The nanobody in this study covered a mixed surface on an LpdD-like chaperone-like domain-containing protein from the Asgard group of archaea. Nonpolar side chains from a strand, a loop and the ends of two helices formed a patch bordered by glutamates.

Target: MILEKKAGRHIIYLDTKEIGEDLLVTIYGGDEHHIGGVATAYPTESHYRDATTISVSTITLPGHKDYIVANSAAEKICKALEVPTIVTVGIHYDNASRKEIEEIISVVDALVEEAIARYQKAE

Starting nanobody: QVQLVESGGGLVQAGGSLRLSCAASGITLSKYITAWYRQDPGKQRALVARILAYGTPQYDDSVKGRFTISRDNAKNTVHLQMNSLKPEDTAVYYCNAFKYFGRTQYWGQGTQVTVSS

Structure prediction before any mutation:
């Protein structure tokens, strides 16, 4: 599925692709589209009878550490759906202010929640 | 042919308990998200509880602490233990099996739960 939401002067996109029983999610937008971070999240059984433990691994590409949203998105999606999930994030706004960064984070979180809700809806 | 068959519904006084059961054939429930929904007359079905593929239960806020969902993989059944029942829990309860991908979905025919005051 493809979702989009405006974050200040640009639109942020969230795209999901189902690969068998695994989920690939790409999140991108801004002045340049690229990949700045990759995170994987993976459900495992807990030793203490918690229903699920989420293991997360992150790959940061050079010059793109400003957006750690990949890790949060992968963990949230995997915890909510209990499916192995890969998230790529590539968001770049030229000369982004602190307020713009906060808006981007908020918009990405809203897109992630919408994606989760759409998958969880039986109809 | 896939079938989900609910049982355990009936009439109970407020504060009482019921245990719903759903027996599946034609699918393996542990490969599905399994759930209970309920429907008031003239309304859409609403989620009550679900159990995810790795076994994590999720509950609607209105039933947390009162209802418990469980799955018995050996018997291919899913259950809803309903305690501290209220008149507003009166509904037809449906068993559901669902996959996120491909959106494969199966429904039972429902079982009536009636909670008298």
């Amino acid at each position: 599925m493809i979702l989009e939401k405006k974050a200040g002067r640009h639109i942020i996109y969230l795209d999901t692709k189902e690969i068998g029983e695994d989920l690939l999610v790409t999140i991108y937008g801004g002045d340049e589209h690229h990949i700045g971070g990759v995170a994987t999240a993976y459900p495992t059984e807990s030793h203490y009878r918690d229903a699920t433990t989420i293991s997360v691994s992150t790959i940061t590409l050079p010059g793109h550490k400003d957006y750690i949203v990949a890790n949060s998105a992968a963990e949230k999606i995997c915890k909510a759906l209990e499916v192995p999930t890969i998230v790529t994030v590539g968001i770049h706004y030229d000369n982004a202010s602190r307020k713009e960064i906060e808006e981007i984070i908020s918009v990405v979180d809203a897109l992630v929640e919408e994606a989760i809700a759409r998958y969880q809806k039986a109809e | 042919q896939v079938q989900l068959v609910e049982s355990g519904g009936g009439l109970v006084q407020a504060g009482g308990s019921l245990r719903l059961s759903c027996a599946a054939s034609g699918i393996t429930l542990s490969k599905y998200i399994t759930a209970w929904y309920r429907q008031d007359p003239g309304k859409q079905r609403a989620l009550v509880a679900r159990i995810l593929a790795y076994g994590t239960p999720q509950y609607d806020d209105s039933v947390k602490g009162r209802f418990t969902i469980s799955r018995d993989n050996a018997k291919n059944t899913v259950h809803l233990q309903m305690n501290s029942l209220k008149p507003e829990d009166t509904a037809v309860y449906y068993c559901n099996a669902f996959k996120y991908f491909g959106r494969t979905q199966y429904w039972g025919q429902g079982t009536q739960v009636t909670v008298s005051s």

Residues are numbered sequentially along each chain, without an antibody numbering scheme. The nanobody's CDR2 lay around target E82, while its CDR3 stretched across target E21, L23, L81, V83 and Y119. Every structure and every effect on binding described here was computed, and none was measured. Each mutant was built on and compared with the best design so far, called the reference.

## Mutant 1: T56→V

In CDR2, T56 formed a hydrogen bond with target E82. T56→V was predicted to make binding weaker, and the starting design remained the reference. The mutant could not be placed reliably on the target. Valine has nearly the shape of threonine but lacks its hydroxyl, so the lost hydrogen bond was the likely cause.

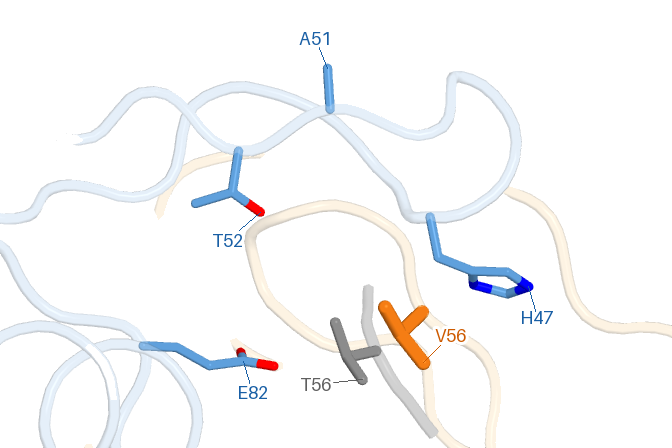
T56→V beside target T52 and E82, with the old side chain in gray, the new one in orange and target residues in blue. In every panel, a dashed line is a polar contact in that particular model; the discussion ignores those that don't recur across predictions.

## Mutant 2: Y100→W, Q105→S

Both substitutions fell in CDR3. Y100 rested on target L81, V83, Y119 and Q120, while Q105 touched target A122 and hydrogen-bonded to its backbone. This mutant showed a gain in predicted affinity and became the reference.

W100 lay against target L81, Y119 and Q120 and added a hydrogen bond to the L81 backbone. S105 made no lasting contact, and binder R103 lost a bond to the backbone of target K121. The indole, a broad ring bearing an NH donor, plausibly suited this site, although neither substitution was tested alone.

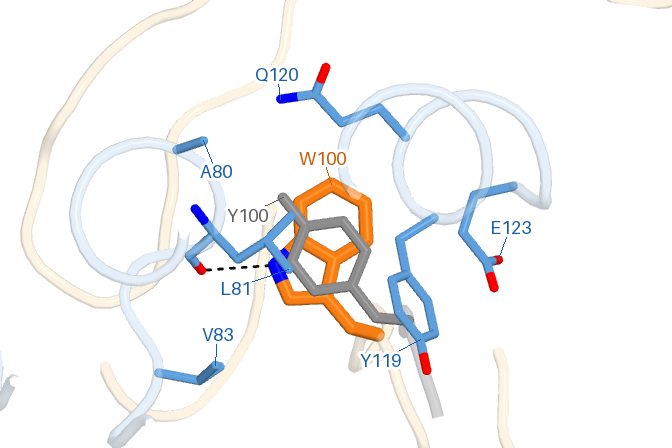
Y100→W near target L81, V83, Y119 and Q120.

## Mutant 3: F101→I

The ring of F101, in CDR3, lay among target E18, E21, L23, V83 and Y119. With F101→I, the modelled complex seemed much more loosely bound, and the substitution was discarded. No dependable pose emerged. With the loop as it then stood, the smaller, branched side chain may have filled the site poorly.

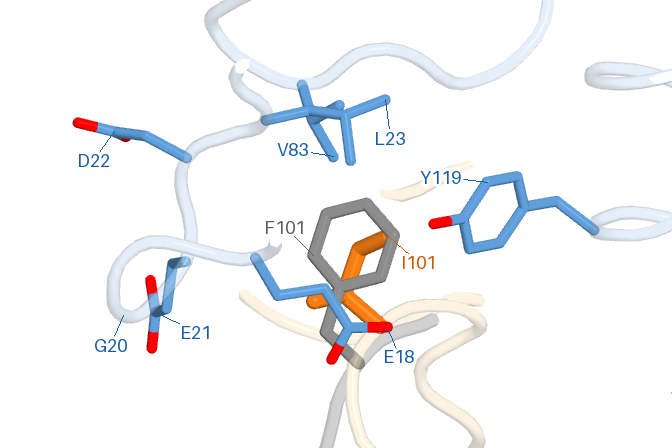
F101→I among target E18, E21, L23, V83 and Y119.

## Mutant 4: Y54→P, K99→R

Y54 in CDR2 covered target P43, T44, E45, T52 and E82, and its backbone hydrogen-bonded to T52 and E82. K99 in CDR3 leaned on target E21. The pair was predicted to make binding much weaker and was dropped. The pose was uncertain. Proline removes both the ring and the backbone NH, which made it the likelier culprit, but K99→R could have contributed.

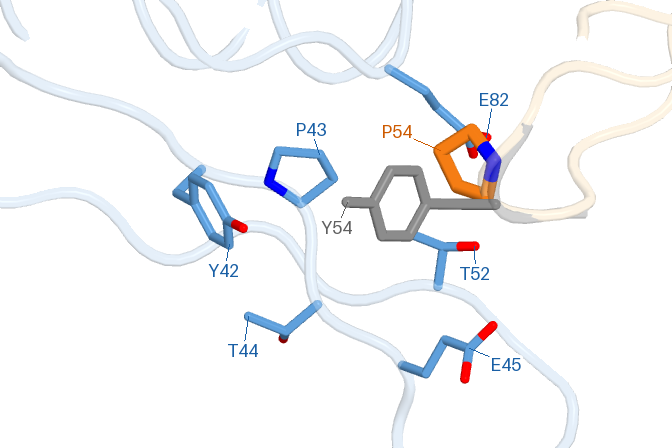
Y54→P overlaid on the reference pose, near target P43, T44, T52 and E82.

## Mutant 5: R50→N, Y54→F, Q58→L, F101→I

In CDR2, R50 bonded to the backbone of target Q120, Y54 covered the strand around target P43, and Q58 grazed target A80 and Q120. F101 occupied the site by target L23 and V83. The mutant suffered a large loss of predicted affinity and was set aside. Its position on the target was unresolved. F101→I had already been damaging in this reference, so little could be learned about the other substitutions.

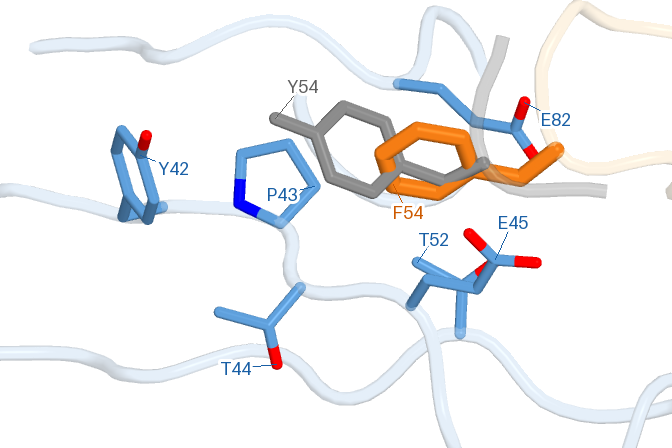
Y54→F near target P43, T44, E45, T52 and E82.

## Mutant 6: L52→I, G55→R, T56→I, F101→Y

Three of these residues met target E82: L52 by packing, G55 through a backbone hydrogen bond and T56 through its hydroxyl. F101 lay by target L23 and V83. With all four replaced, the computed complex seemed far more loosely bound, and the reference stood. No credible pose was found. Removing the hydroxyl at position 56 probably hurt again, but the effects could not be separated.

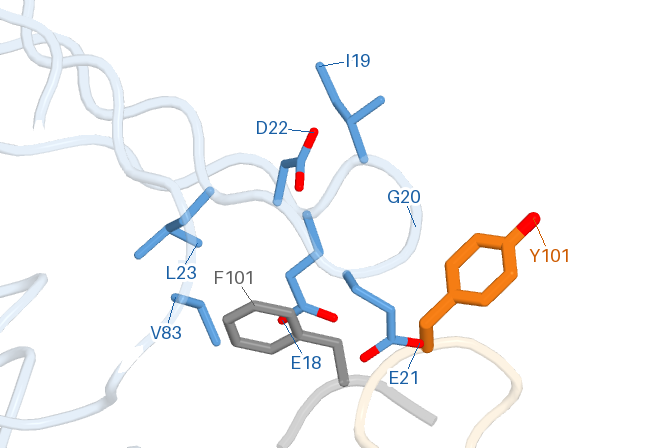
F101→Y overlaid on the reference pose, near target E18, E21, L23 and V83.

## Mutant 7: T56→H

This substitution replaced the hydroxyl that bonded to target E82 with an imidazole ring. T56→H was predicted to weaken binding and was not kept. H56 only brushed target A51, T52 and E82. Histidine can donate a hydrogen bond, but its donor sits farther from the backbone and apparently could not take over from threonine's.

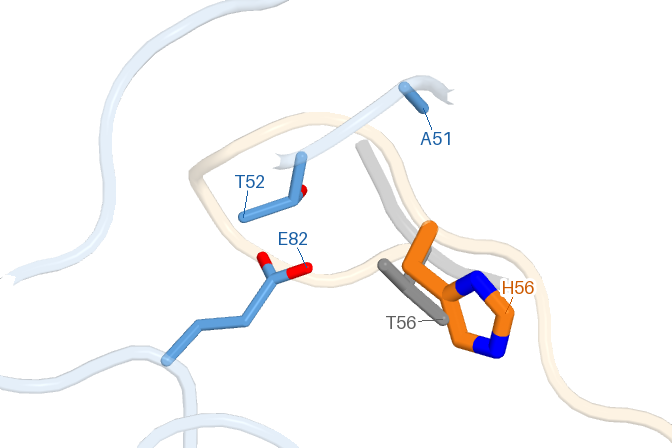
T56→H beside target A51, T52 and E82.

## Mutant 8: A53→P

A53, in CDR2, made only glancing contact with target E82. The proline mutant had about the same predicted affinity, and the reference was unchanged. P53 touched E82 just as lightly, suggesting that the loop already had a shape compatible with proline.

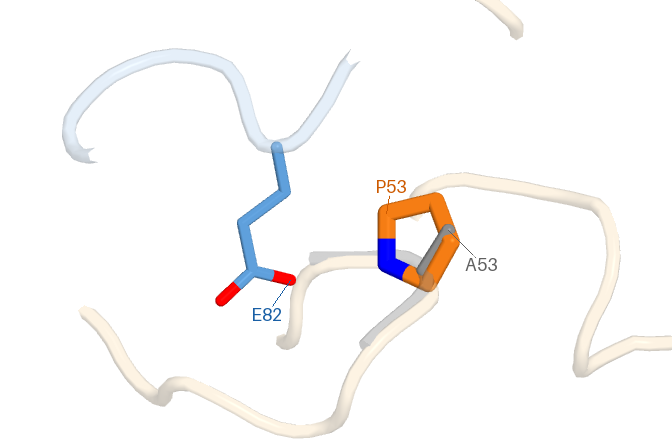
A53→P beside target E82.

## Mutant 9: T56→G

Here the side chain that hydrogen-bonded to target E82 was removed entirely. With T56→G, the modelled complex seemed much more loosely bound, and threonine was retained. The mutant had no well-defined pose. Like valine and histidine, glycine offered no equivalent of the hydroxyl, and its flexibility may also have loosened CDR2.

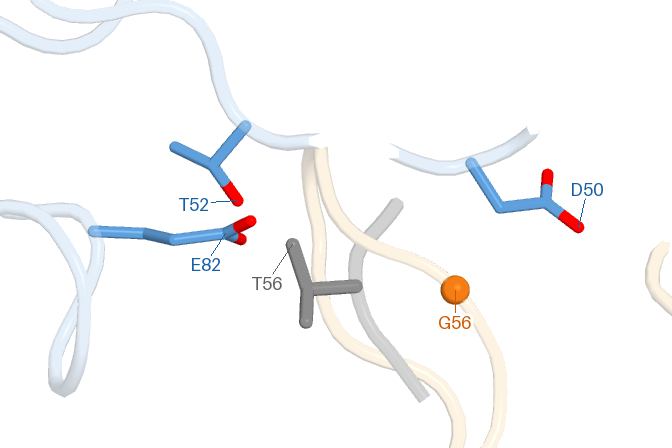
T56→G near target D50, T52 and E82.

## Mutant 10: Y54→N, F101→N

Y54 spread over target P43, T44 and their neighbours, and F101 over target L23, V83 and Y119. Replacing both with asparagine was predicted to make binding much weaker, so neither change was kept. The complex could not be modelled with confidence. Small polar amides were probably poor substitutes for rings on these surfaces, though the share of each was unknown.

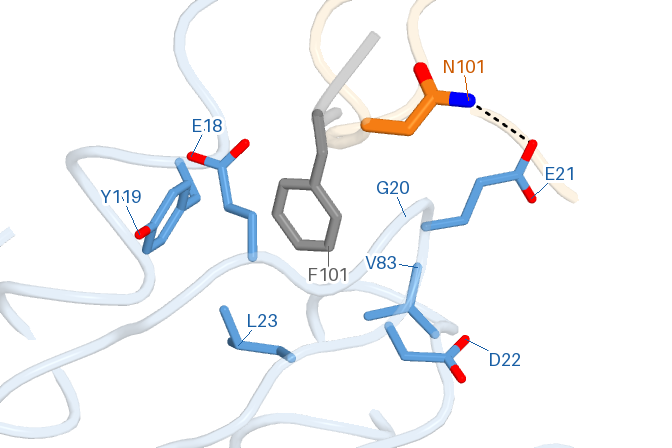
F101→N among target E18, E21, L23, V83 and Y119.

## Mutant 11: I33→V

I33, in CDR1, had no persistent contact with the target. The valine mutant gained predicted affinity and became the reference. V33 also stayed clear of the target, but the backbones of binder W100 and F101 now hydrogen-bonded to target E21. The effect was presumably indirect, with the smaller side chain letting CDR3 settle differently.

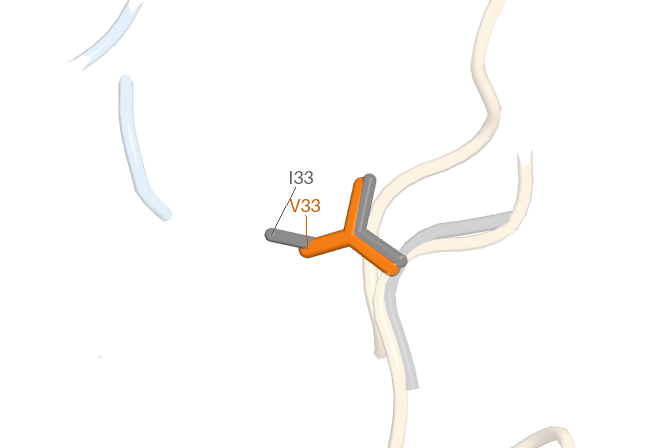
I33→V, with no target residue close enough to be drawn.

## Mutant 12: W100→H

W100 lay on target L81, Y119 and Q120, bonding to the L81 backbone and, through its own backbone, to target E21. With W100→H, the computed complex seemed far more loosely bound, and tryptophan stayed.

H100 still touched target L81 and Y119, but the hydrogen bonds and the Q120 contact were gone. Binder Y37 also lost its hold on target E123, and new contacts, including a salt bridge from binder K99 to target E21, did not compensate. The smaller ring probably could not span the site.

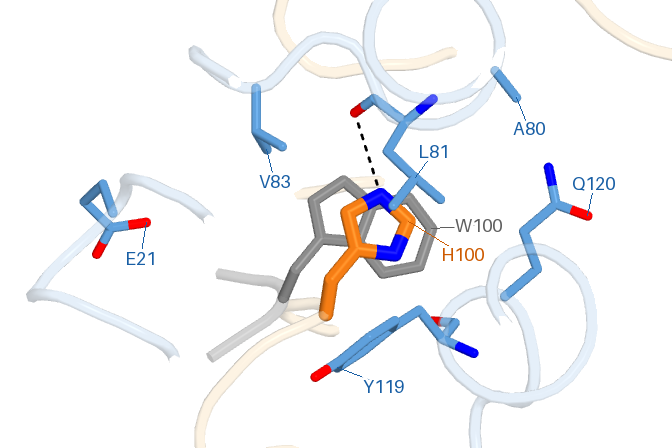
W100→H near target E21, L81, Y119 and Q120.

## Mutant 13: Y54→H, Q58→M

In this reference, Y54 rested on target P43, T52 and E82, and Q58 hydrogen-bonded to the backbone of target A80. The substitutions were predicted to weaken binding greatly and were discarded. No reliable pose remained. Histidine offers less packing surface than tyrosine, and methionine cannot reproduce the amide's hydrogen bond, so either might have been responsible.

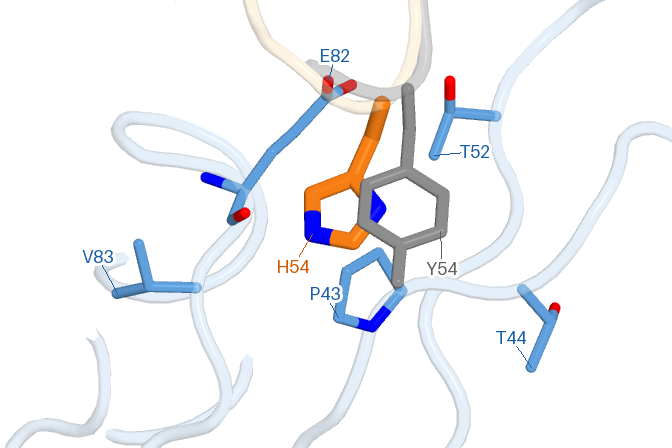
Y54→H overlaid on the reference pose, near target P43, T52 and E82.

## Mutant 14: A53→P, F101→I, G102→L, T104→I

A53 grazed target E82. In CDR3, F101 lay among target E18, G20, E21, L23, V83 and Y119, G102 just reached target E21, and T104 made no regular contact. This mutant gained predicted affinity and became the reference, carrying all four substitutions forward.

I101 kept most of the phenylalanine's packing, and L102 settled on target G20 and E21. P53 still only grazed the target, and I104 stayed off it. Binder K99 formed a salt bridge with target E21 and binder R103 bonded to the backbone of target Y119, while binder Y37 lost contact with target E123.

F101→I had been harmful alone in an earlier reference, so its effect depended on context. L102 may have supplied packing that the smaller residue gave up, or V33 may have altered the loop's seating. No single substitution could be credited.

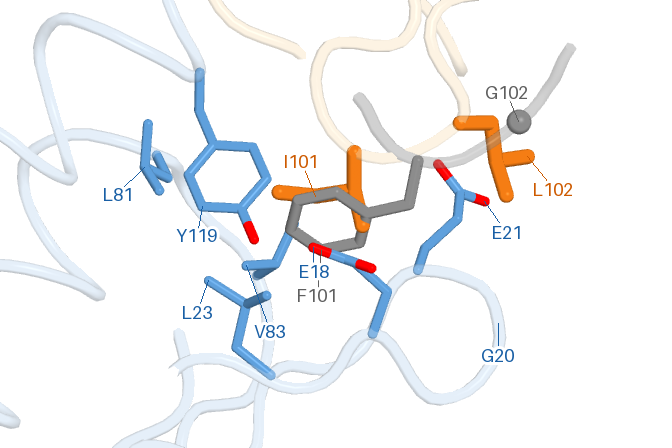
F101→I and G102→L near target E18, G20, E21, L23, V83 and Y119.

## Mutant 15: G55→R, F98→Y

G55 in CDR2 lightly touched target T52 and E82, as F98 in CDR3 did target K121 and A122. With these substitutions, the modelled complex seemed much more loosely bound, and both were rejected. The pose was indeterminate, and such slight contacts did not explain the loss. The CDR2 turn may have needed glycine, but G55→R was never tested alone.

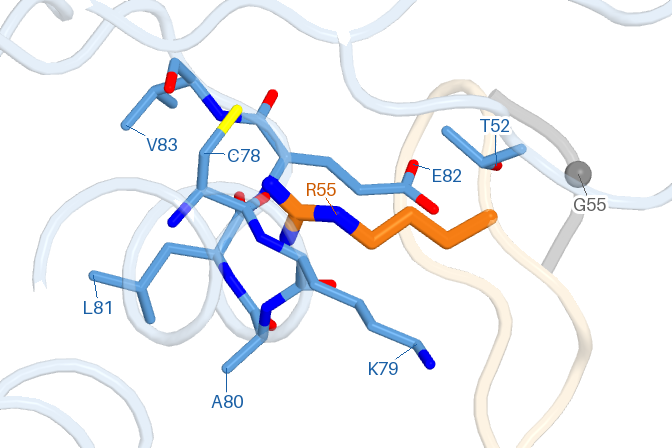
G55→R overlaid on the reference pose, near target T52, L81 and E82.

## Mutant 16: R103→G

R103, in CDR3, hydrogen-bonded to the backbone of target Y119 and K121. R103→G was predicted to make binding much weaker, and arginine was kept. G103 had no stable contact, although binder F98 now rested on target A122. Arginine had probably anchored the loop to the exposed carbonyls at the end of the target's last helix, and glycine may also have made CDR3 more flexible.

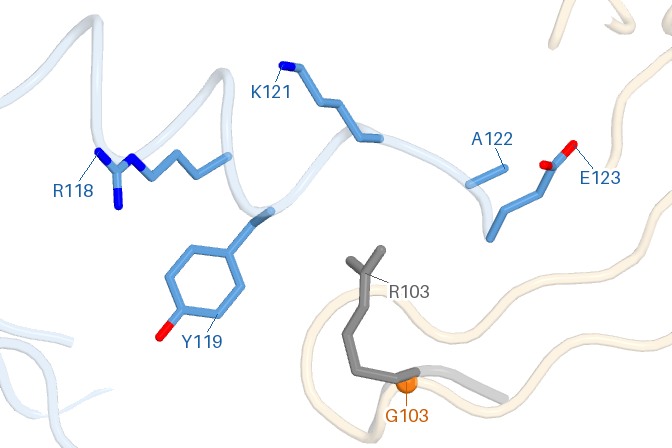
R103→G near target Y119, K121 and A122.

## Mutant 17: L52→P, Y54→R

In CDR2, L52 lay against target E82, while Y54 covered target P43, T44, T52 and E82. The mutant showed a large loss of predicted affinity and was not adopted. It could not be positioned with confidence. Proline may have distorted the loop, or arginine may have replaced the flat ring poorly despite the nearby acidic residues.

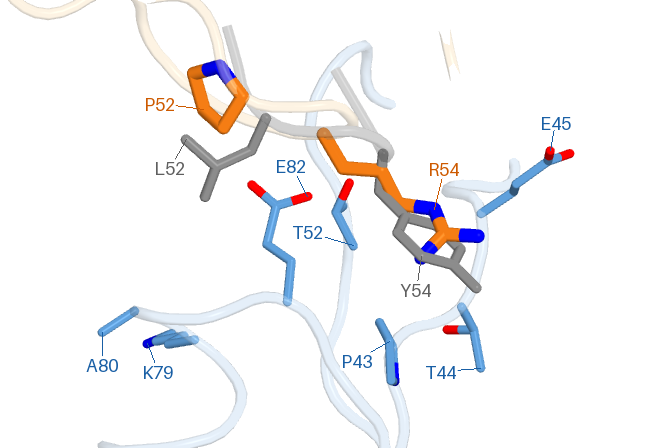
L52→P and Y54→R overlaid on the reference pose, near target P43, T44, T52 and E82.

## The design and its target

Mutant 14 was the best design, carrying I33→V, A53→P, Y100→W, F101→I, G102→L, T104→I and Q105→S. It was predicted to bind far better than the starting nanobody, although its interface was modelled with only moderate confidence.

Final nanobody: QVQLVESGGGLVQAGGSLRLSCAASGITLSKYVTAWYRQDPGKQRALVARILPYGTPQYDDSVKGRFTISRDNAKNTVHLQMNSLKPEDTAVYYCNAFKWILRISYWGQGTQVTVSS

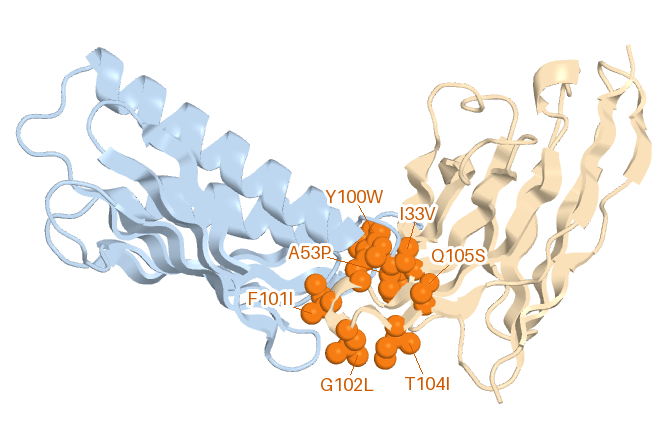
The final complex, with the target in pale blue, the binder in pale orange and side chains that differ from the start as orange spheres.

In CDR3, the predictions favored a large aromatic residue at position 100, with tryptophan spanning target L81, Y119 and Q120. Nonpolar residues suited the adjoining surface: phenylalanine at 101, or isoleucine in the final loop, where L102 covered target G20 and E21. On either side, K99 paired with target E21 and R103 bonded to the target's backbone. Away from the interface, valine was preferred to isoleucine at 33.

In CDR2, the predictions favored threonine at 56, whose hydroxyl served target E82, supported by L52 and Y54, while R50 bonded to target Q120. Every mutant that replaced Y54 or G55 fared much worse, although always with other substitutions present. The clearest changes to avoid were removing the hydroxyl at 56, shrinking W100 to histidine, stripping the side chain from 103, and placing isoleucine at 101 without the accompanying changes.